# Editing a nanobody against the translation repressor RelE

The target is the translation repressor RelE from Phyllobacteriaceae.

Target sequence: MSWRVEFTLRAKKDIERLSTKDQRRILEFLSGRVSAHPDPKVLAKRLTATKEEAWRFRVGDYRIIVQFWDSRLVVLVVEIGNRREVYR

Starting nanobody, numbered sequentially along the chain: QVQLVESGGGLVQPGGSLRLSCAASGSTSSWTRMGWYRQAPGKQRELVAHITPSGSTKYADSVKGRFTISRDNAKNTVYLQMNSLKPEDTAVYYCNEQPEFRLLDGSTLELDIRSWGQGTQVTVSS

A model of the two together, with the target as the first chain:
Amino acid sequence: MSWRVEFTLRAKKDIERLSTKDQRRILEFLSGRVSAHPDPKVLAKRLTATKEEAWRFRVGDYRIIVQFWDSRLVVLVVEIGNRREVYR
Amino acid sequence: QVQLVESGGGLVQPGGSLRLSCAASGSTSSWTRMGWYRQAPGKQRELVAHITPSGSTKYADSVKGRFTISRDNAKNTVYLQMNSLKPEDTAVYYCNEQPEFRLLDGSTLELDIRSWGQGTQVTVSS
Repeated sequence: MSWRVEFTLRAKKDIERLSTKDQRRILEFLSGRVSAHPDPKVLAKRLTATKEEAWRFRVGDYRIIVQFWDSRLVVLVVEIGNRREVYR
Repeated sequence: QVQLVESGGGLVQPGGSLRLSCAASGSTSSWTRMGWYRQAPGKQRELVAHITPSGSTKYADSVKGRFTISRDNAKNTVYLQMNSLKPEDTAVYYCNEQPEFRLLDGSTLELDIRSWGQGTQVTVSS
């Protein structure tokens, strides 16, 4: 039994901006670790204070924001961002 | 990192058969599209066949009915059975693996991150 990984349009744009190396690293994590894991939430941190339940994975310098759709066994990738970016 | 190792090429007479294999290290068959491409001297690389994670296949018109692609998920290996070979099938055959993901609208996320093997020569001559 495996989880299906799907992307929002936002997440598609986010990953398209990354280098080929970083794209592969993120996709291998999502497909090799998360999709095959019987309970992928143990690999993630739940984010608080959001309207929708959201979770975060860390892969290298990146944060991957996801939702888990448990009844459909889907991990929806919502956003991919660089951990080291600084906002004012 | 995914490594792809092709094997099974060689010299064969017209009408003969060959079976190509491509073993992938470290990949999973549940999320990758694997396929075979070929390149004859002086020509561009062209698709021969591919198989998706769901098991759907696609073939070039020139090989339909003669070639069969399959995969063994337990071994992370894709095969190309080539029957009724013709001199026009002479080429270097390359294995390819590409992650395949879907967007919410059902379309496919396509990225230019393909992995390629070194190729295996297939020569069909009398």

All structures and outcomes here are computational predictions, not laboratory measurements.

## 1. F101W, L104P and L109I

With F101W, L104P and L109I, predicted binding deteriorates sharply versus the parent sequence, here the starting nanobody.

All three edits lie in CDR3. In the parent, Phe101 rests against the target's Val5, Phe7, Leu27 and Ser31, and Leu109 against its Phe7 and Lys12. Leu104 touches the target's Trp69 and Leu76 and makes a backbone-to-backbone hydrogen bond with Phe7. The mutant cannot be placed reliably on the target. Proline lacks an amide hydrogen and could disturb that backbone pairing, while tryptophan may be too bulky, but neither effect is isolated. The parent stays.

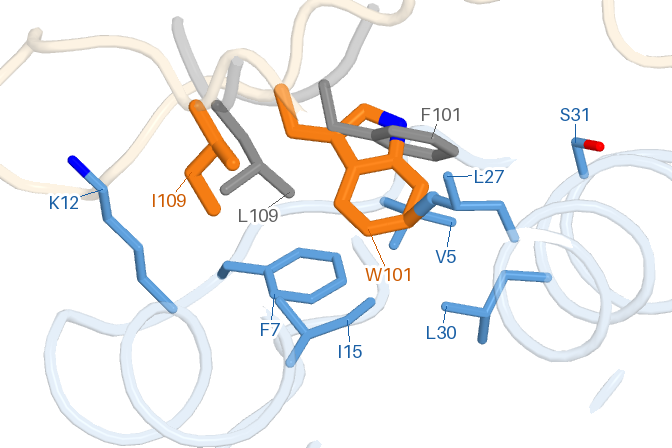
F101W and L109I near the target's Val5, Phe7, Lys12 and Leu27, with old side chains in gray, new ones in orange and target residues in blue. The close-ups each come from a single predicted structure, whose polar contacts are dashed; a bond that most other predictions lack is treated as absent in the text.

## 2. I113Y

Looking at I113Y, the predicted binding verdict is unfavorable.

Ile113 in CDR3 lies against the target's helical Thr20, Gln23 and Arg24. Tyrosine keeps only Arg24 and adds a hydrogen bond to Glu28. Elsewhere, the binder's Phe101 and Leu111 gain contacts, but its Trp31 leaves the target's Glu28 and its Pro99 leaves Leu27. The long ring seems to fit this surface less well than a compact aliphatic group, despite the new bond. Ile113 is retained.

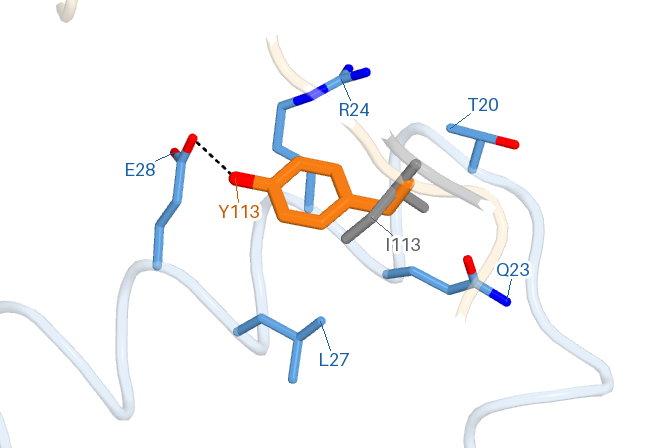
I113Y beside the target's Thr20, Gln23, Arg24 and Glu28.

## 3. I113L

The I113L mutant is predicted to bind the target about as well as the parent sequence.

Leucine keeps the contacts with the target's Gln23 and Arg24 and gives up Thr20. Taken with the tyrosine result, this suggests that the site suits a medium-sized aliphatic residue and cares little about its branching. With nothing gained, the edit is not adopted.

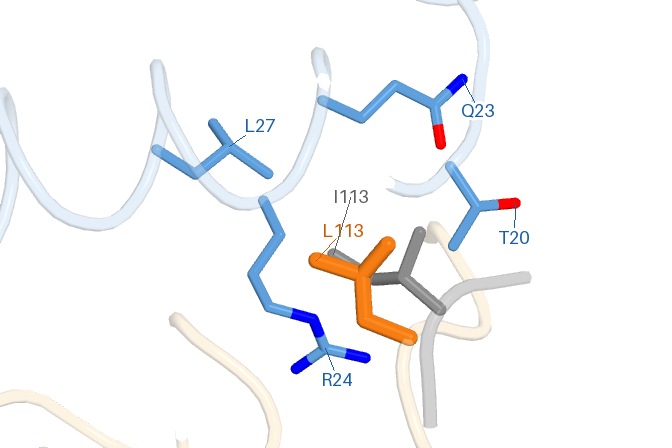
I113L beside the target's Thr20, Gln23 and Arg24.

## 4. S30I

With S30I, predicted binding improves over the parent sequence.

Ser30 in CDR1 has no persistent contact with the target, whereas Ile30 forms a backbone hydrogen bond to the target's Ser2. The nanobody also repositions. Its Ser27 meets the target's Gly32, its Ser29 hydrogen-bonds to Ser35, and its Trp31 bonds to the backbone of Ser2. In exchange, Trp31 leaves the target's Glu28 and Ser31, and Pro99 leaves Leu27. Since the new bond at position 30 uses the backbone, isoleucine probably helps indirectly, by changing how the loop sits. S30I joins the parent sequence.

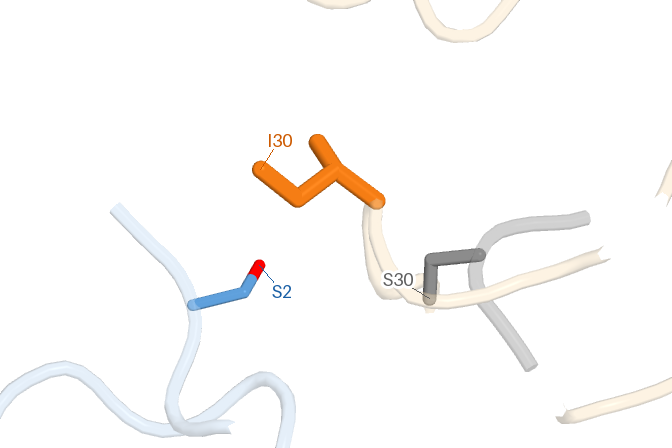
S30I near the target's Ser2.

## 5. P99L

Looking at P99L, the computed binding verdict is strongly unfavorable.

Pro99 in CDR3 now touches the target's Ser31, and leucine reaches Leu27 instead. That hydrophobic pairing comes with losses in CDR1, where Ser27, Ser29 and Ile30 give up their links to the target's Gly32, Ser35 and Ser2. Proline restricts the backbone, so it may hold CDR3 in a shape that lets both loops engage. The parent keeps Pro99.

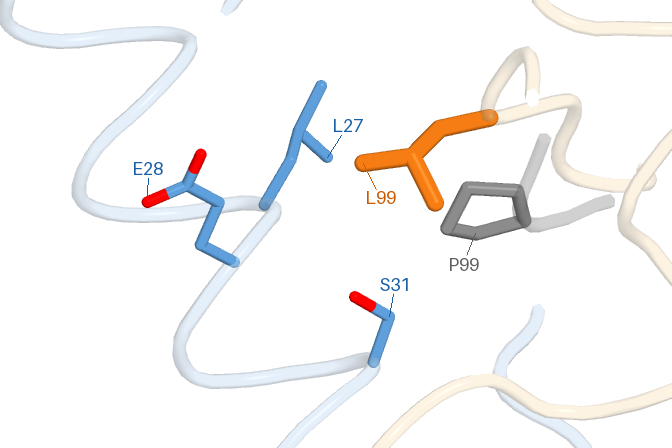
P99L beside the target's Leu27, Glu28 and Ser31.

## 6. L111F

The L111F mutant is expected to bind the target better than the parent sequence.

Leu111 in CDR3 contacts the target's Ile15, Gln23 and Leu27. Phenylalanine drops the polar Gln23 and keeps the two hydrophobic partners, while the binder's Ser29 and Ile30 settle against the target's Ser35 and Ser2. A broad nonpolar ring plausibly covers this helical patch more fully than leucine does. L111F is carried forward alongside S30I.

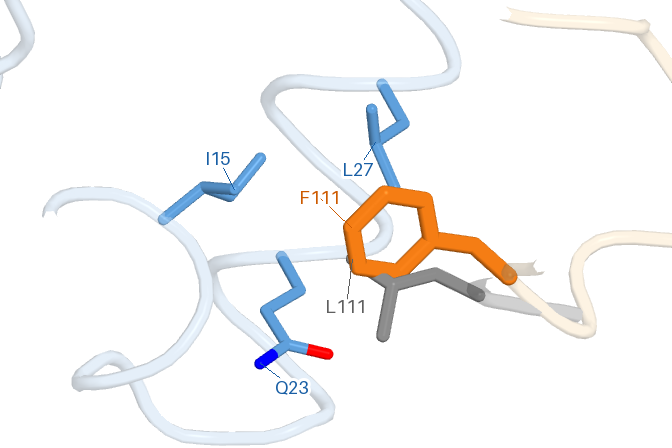
L111F with the target's Ile15, Gln23 and Leu27.

## 7. L109S

With L109S, predicted binding holds steady versus the parent sequence.

Leu109 touches the target's Phe7 and Lys12, and the smaller serine keeps only Lys12. The binder moves, with its Ser27 and Ser29 trading the target's Gly32 and Ser35 for Glu28 and Leu27. A hydrophobic side chain at 109 appears dispensable, although the new CDR1 contacts may be masking a cost. The parent is unchanged.

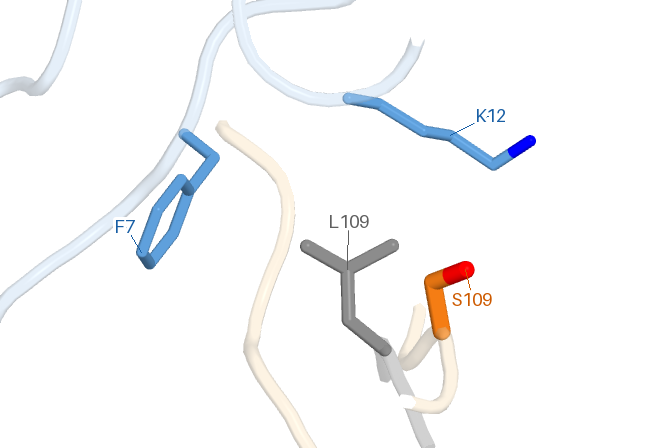
L109S near the target's Phe7 and Lys12.

## 8. P99L in the Phe111 background

Looking at P99L on the updated parent sequence, the predicted binding verdict is strongly unfavorable.

Pro99 still rests against the target's Ser31 in the parent, but this time the leucine mutant yields no trustworthy binding arrangement. Phe111 does not rescue the edit, which fits the idea that proline supports the shape of the loop. Pro99 remains.

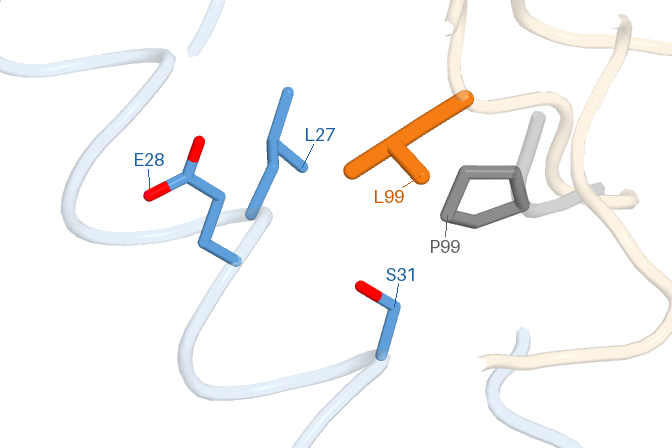
P99L with the target's Leu27, Glu28 and Ser31.

## 9. T28W, L109D and D112A

The mutant combining T28W, L109D and D112A is predicted to bind far worse than the parent sequence.

In the parent, Thr28 in CDR1 only grazes the target's Ser2 and Ala36, Leu109 meets Phe7 and Lys12, and Asp112 in CDR3 makes a backbone hydrogen bond to Arg24. The mutant's placement is too uncertain to read contacts from. Added bulk at 28, a new charge at 109 or a lost charge at 112 could each contribute. None of the edits is kept.

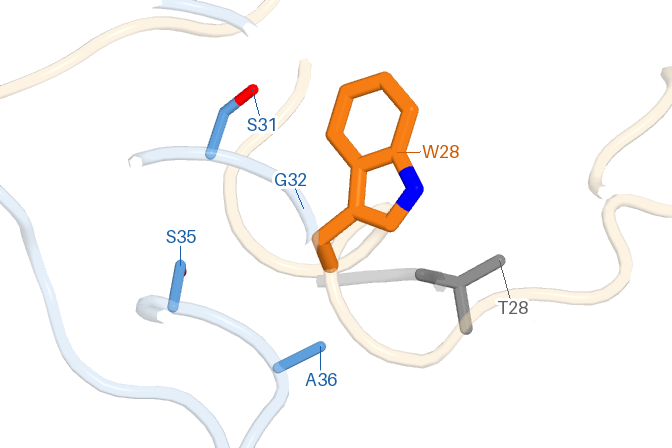
T28W, with the mutant laid onto the earlier design's pose, near the target's Ser31, Gly32, Ser35 and Ala36.

## 10. R114T

With R114T, computed binding stays level with the parent sequence.

Arg114 in CDR3 merely brushes the target's Arg24, as does threonine. Removing a long, positive side chain makes little difference, presumably because this position lies at the margin of the interface. The parent keeps its arginine.

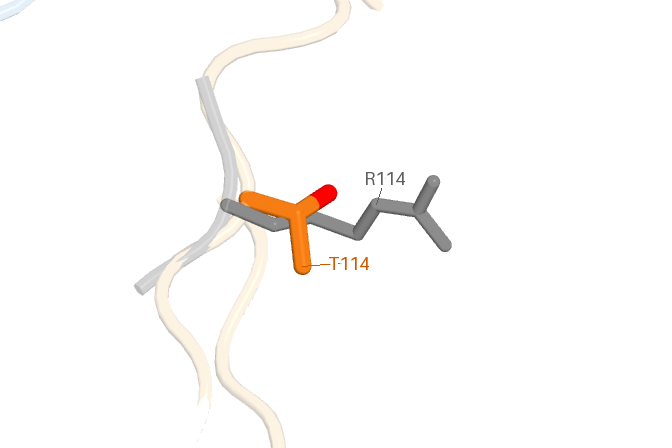
R114T, with no target residue near enough to be drawn.

## 11. W31F, F101V and L109S

Looking at W31F, F101V and L109S together, the predicted binding verdict is favorable.

The nanobody takes up a new position. In CDR1, Trp31 lay along the target's Ser2, Trp3 and Arg4, hydrogen-bonding to the Ser2 backbone. Phe31 instead contacts the target's Val5, Leu30 and Ser31. Phe101 had covered Val5, Phe7, Leu27 and Ser31, whereas Val101 sits against Phe7 and Lys12. Ser109 gives up leucine's contact with Phe7 but hydrogen-bonds to Lys12.

Elsewhere, the binder's framework Val2 reaches the target's Arg24, its Ser29 moves from Ser35 to Leu27, and its Ile30 backbone bonds to Ser31, while its Ser27 leaves Gly32.

One reading is that shrinking residue 101 makes room for the ring at 31. L109S alone was neutral and the other two edits are not tested singly, so the credit belongs to the combination. All three enter the parent sequence.

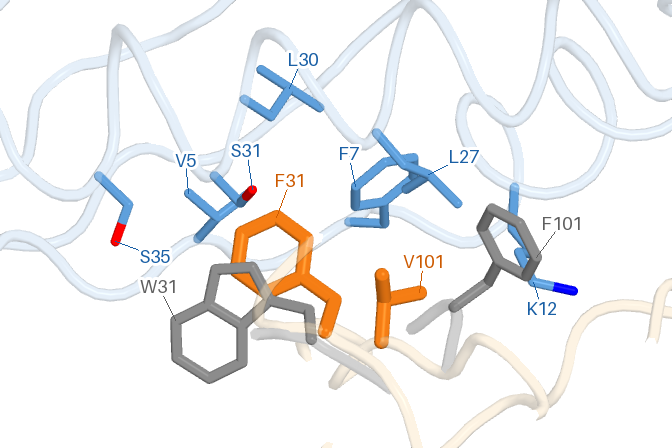
W31F and F101V, with the old binder laid onto the new pose, near the target's Val5, Phe7, Lys12, Leu30 and Ser31.

## 12. S109D

The S109D mutant is expected to bind the target much worse than the parent sequence.

Aspartate turns serine's hydrogen bond with the target's Lys12 into a salt bridge, but it also brings a negative charge near Glu16, one helical turn away. That repulsion, plus the cost of stripping water from a carboxylate, may outweigh the attraction. Leucine and serine, both uncharged, are tolerated here. Ser109 stays.

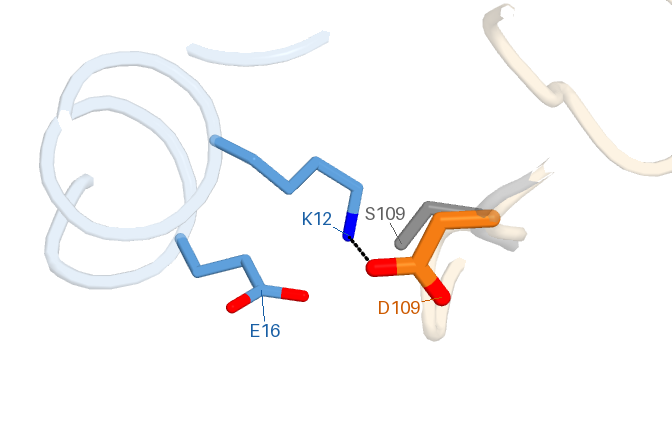
S109D with the target's Lys12 and Glu16.

## 13. I30F

With I30F, predicted binding is essentially unchanged from the parent sequence.

Ile30 hydrogen-bonds through its backbone to the target's Ser31, while phenylalanine leans against the same residue without that bond. The exchange seems even, suggesting that this position accepts more than one large hydrophobic shape. Ile30 is retained.

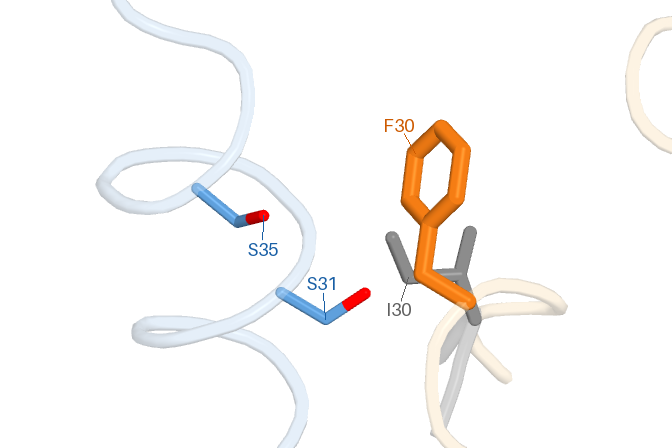
I30F near the target's Ser31 and Ser35.

## 14. S29P, R102L and L104V

Looking at S29P, R102L and L104V, the computed binding verdict is strongly unfavorable.

Proline at 29 loses serine's contact with the target's Leu27. In CDR3, Leu102 preserves the backbone bond to Phe7, escapes arginine's proximity to the positive Arg4, and swaps Glu6 for Leu9. Val104 still touches Phe7 but loses leucine's backbone bond to it, along with Trp69 and Leu76. As the binder shifts, its Val2 leaves the target's Arg24 and its Phe31 leaves Leu30. Weaker anchoring at 104 is a plausible cause, though the edits cannot be separated. The parent stands.

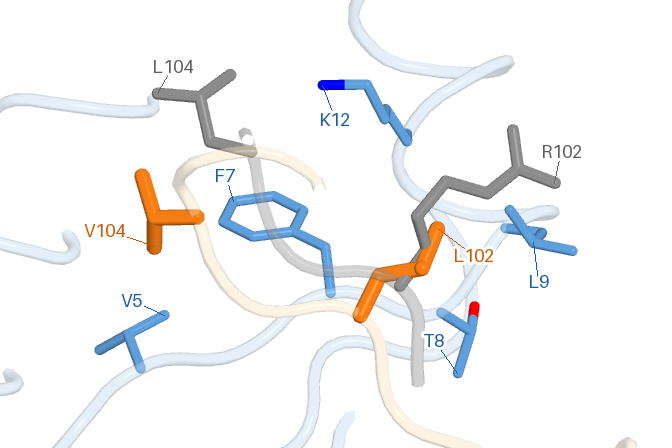
R102L and L104V, with the old binder laid onto the new pose, near the target's Val5, Phe7, Thr8 and Leu9.

## 15. I30R, P99L and E110T

The mutant carrying I30R, P99L and E110T is predicted to bind far worse than the parent sequence.

Arg30 loses the backbone bond to the target's Ser31 and only skims Ser2. Residue 99 moves from the target's Leu27 to Ser31, and Thr110 in CDR3 lacks the backbone bond that Glu110 makes to Lys12. The binder's Ser29 also leaves Leu27, and its Phe31 leaves Val5 and Leu30. P99L is a likely contributor, given its results alone, but the other edits may share the blame. None is adopted.

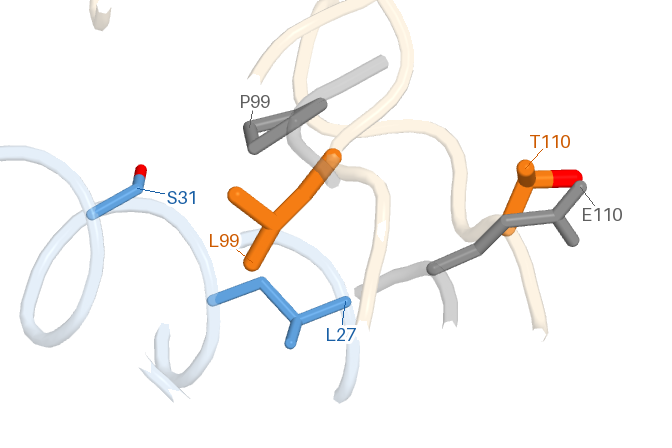
P99L and E110T, with the old binder laid onto the new pose, shown with the target's Leu27 and Ser31.

## 16. S115K

With S115K, predicted binding deteriorates steeply versus the parent sequence.

Ser115, at the end of CDR3, hydrogen-bonds to the target's Arg24. Lysine still touches Arg24 but replaces that bond with a neighboring positive charge. The binder's Val2, Ser29 and Ile30 lose their links to the target's Arg24, Leu27 and Ser31, and a new salt bridge from its Arg102 to Glu6 does not compensate. Charge repulsion is the likely cause. Ser115 stays.

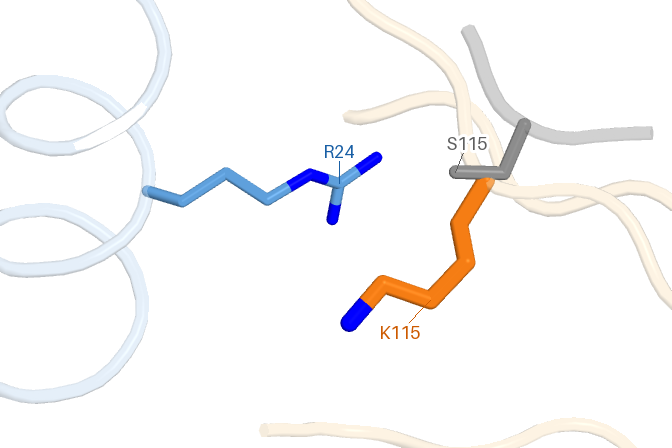
S115K beside the target's Arg24.

## The best design

The best design is mutant 11, which carries S30I, W31F, F101V, L109S and L111F. It is predicted to bind far better than the starting nanobody, with a confidently modelled interface.

Final sequence: QVQLVESGGGLVQPGGSLRLSCAASGSTSIFTRMGWYRQAPGKQRELVAHITPSGSTKYADSVKGRFTISRDNAKNTVYLQMNSLKPEDTAVYYCNEQPEVRLLDGSTSEFDIRSWGQGTQVTVSS

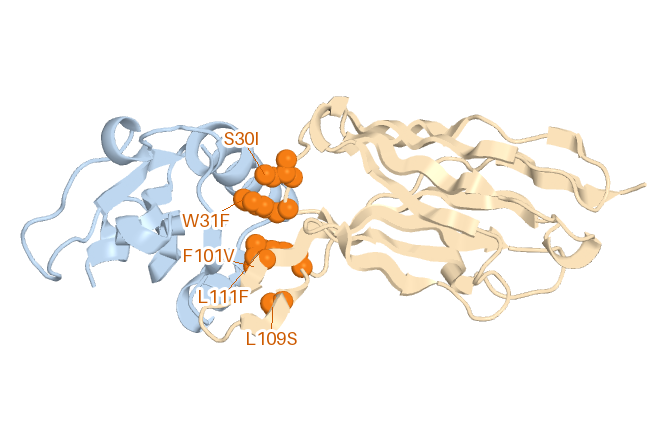
The whole final complex, with the target in pale blue, the binder in pale orange and side chains that differ from the start as orange spheres.

## What this target wants from a binder

The predictions favor a CDR3 that pairs with the target's strand at Phe7 through the backbones of Arg102 and Leu104. Nonpolar side chains surround this pairing, with Val101 and Leu103 against Phe7 and Lys12, and Leu104 against Trp69 and Leu76.

On the target's helices, they favor phenylalanine at binder position 111, over Ile15 and Leu27, and a medium aliphatic residue at 113. In CDR1, position 30 suits a large hydrophobic residue. Phe31 covers the target's Val5 and Leu30, and is supported only in combination with Val101 and Ser109.

The target's charged residues call for carefully placed partners. Its Lys12 takes hydrogen bonds from Ser109 and the Glu110 backbone, and its Arg24 pairs with Ser115 and forms a salt bridge with Glu97.

The predictions argue against leucine in place of Pro99, tyrosine at 113, a negative charge at 109 near the target's Glu16, and a positive charge at 115 beside its Arg24. Edits at 104 also merit caution, although that evidence comes only from combined mutants.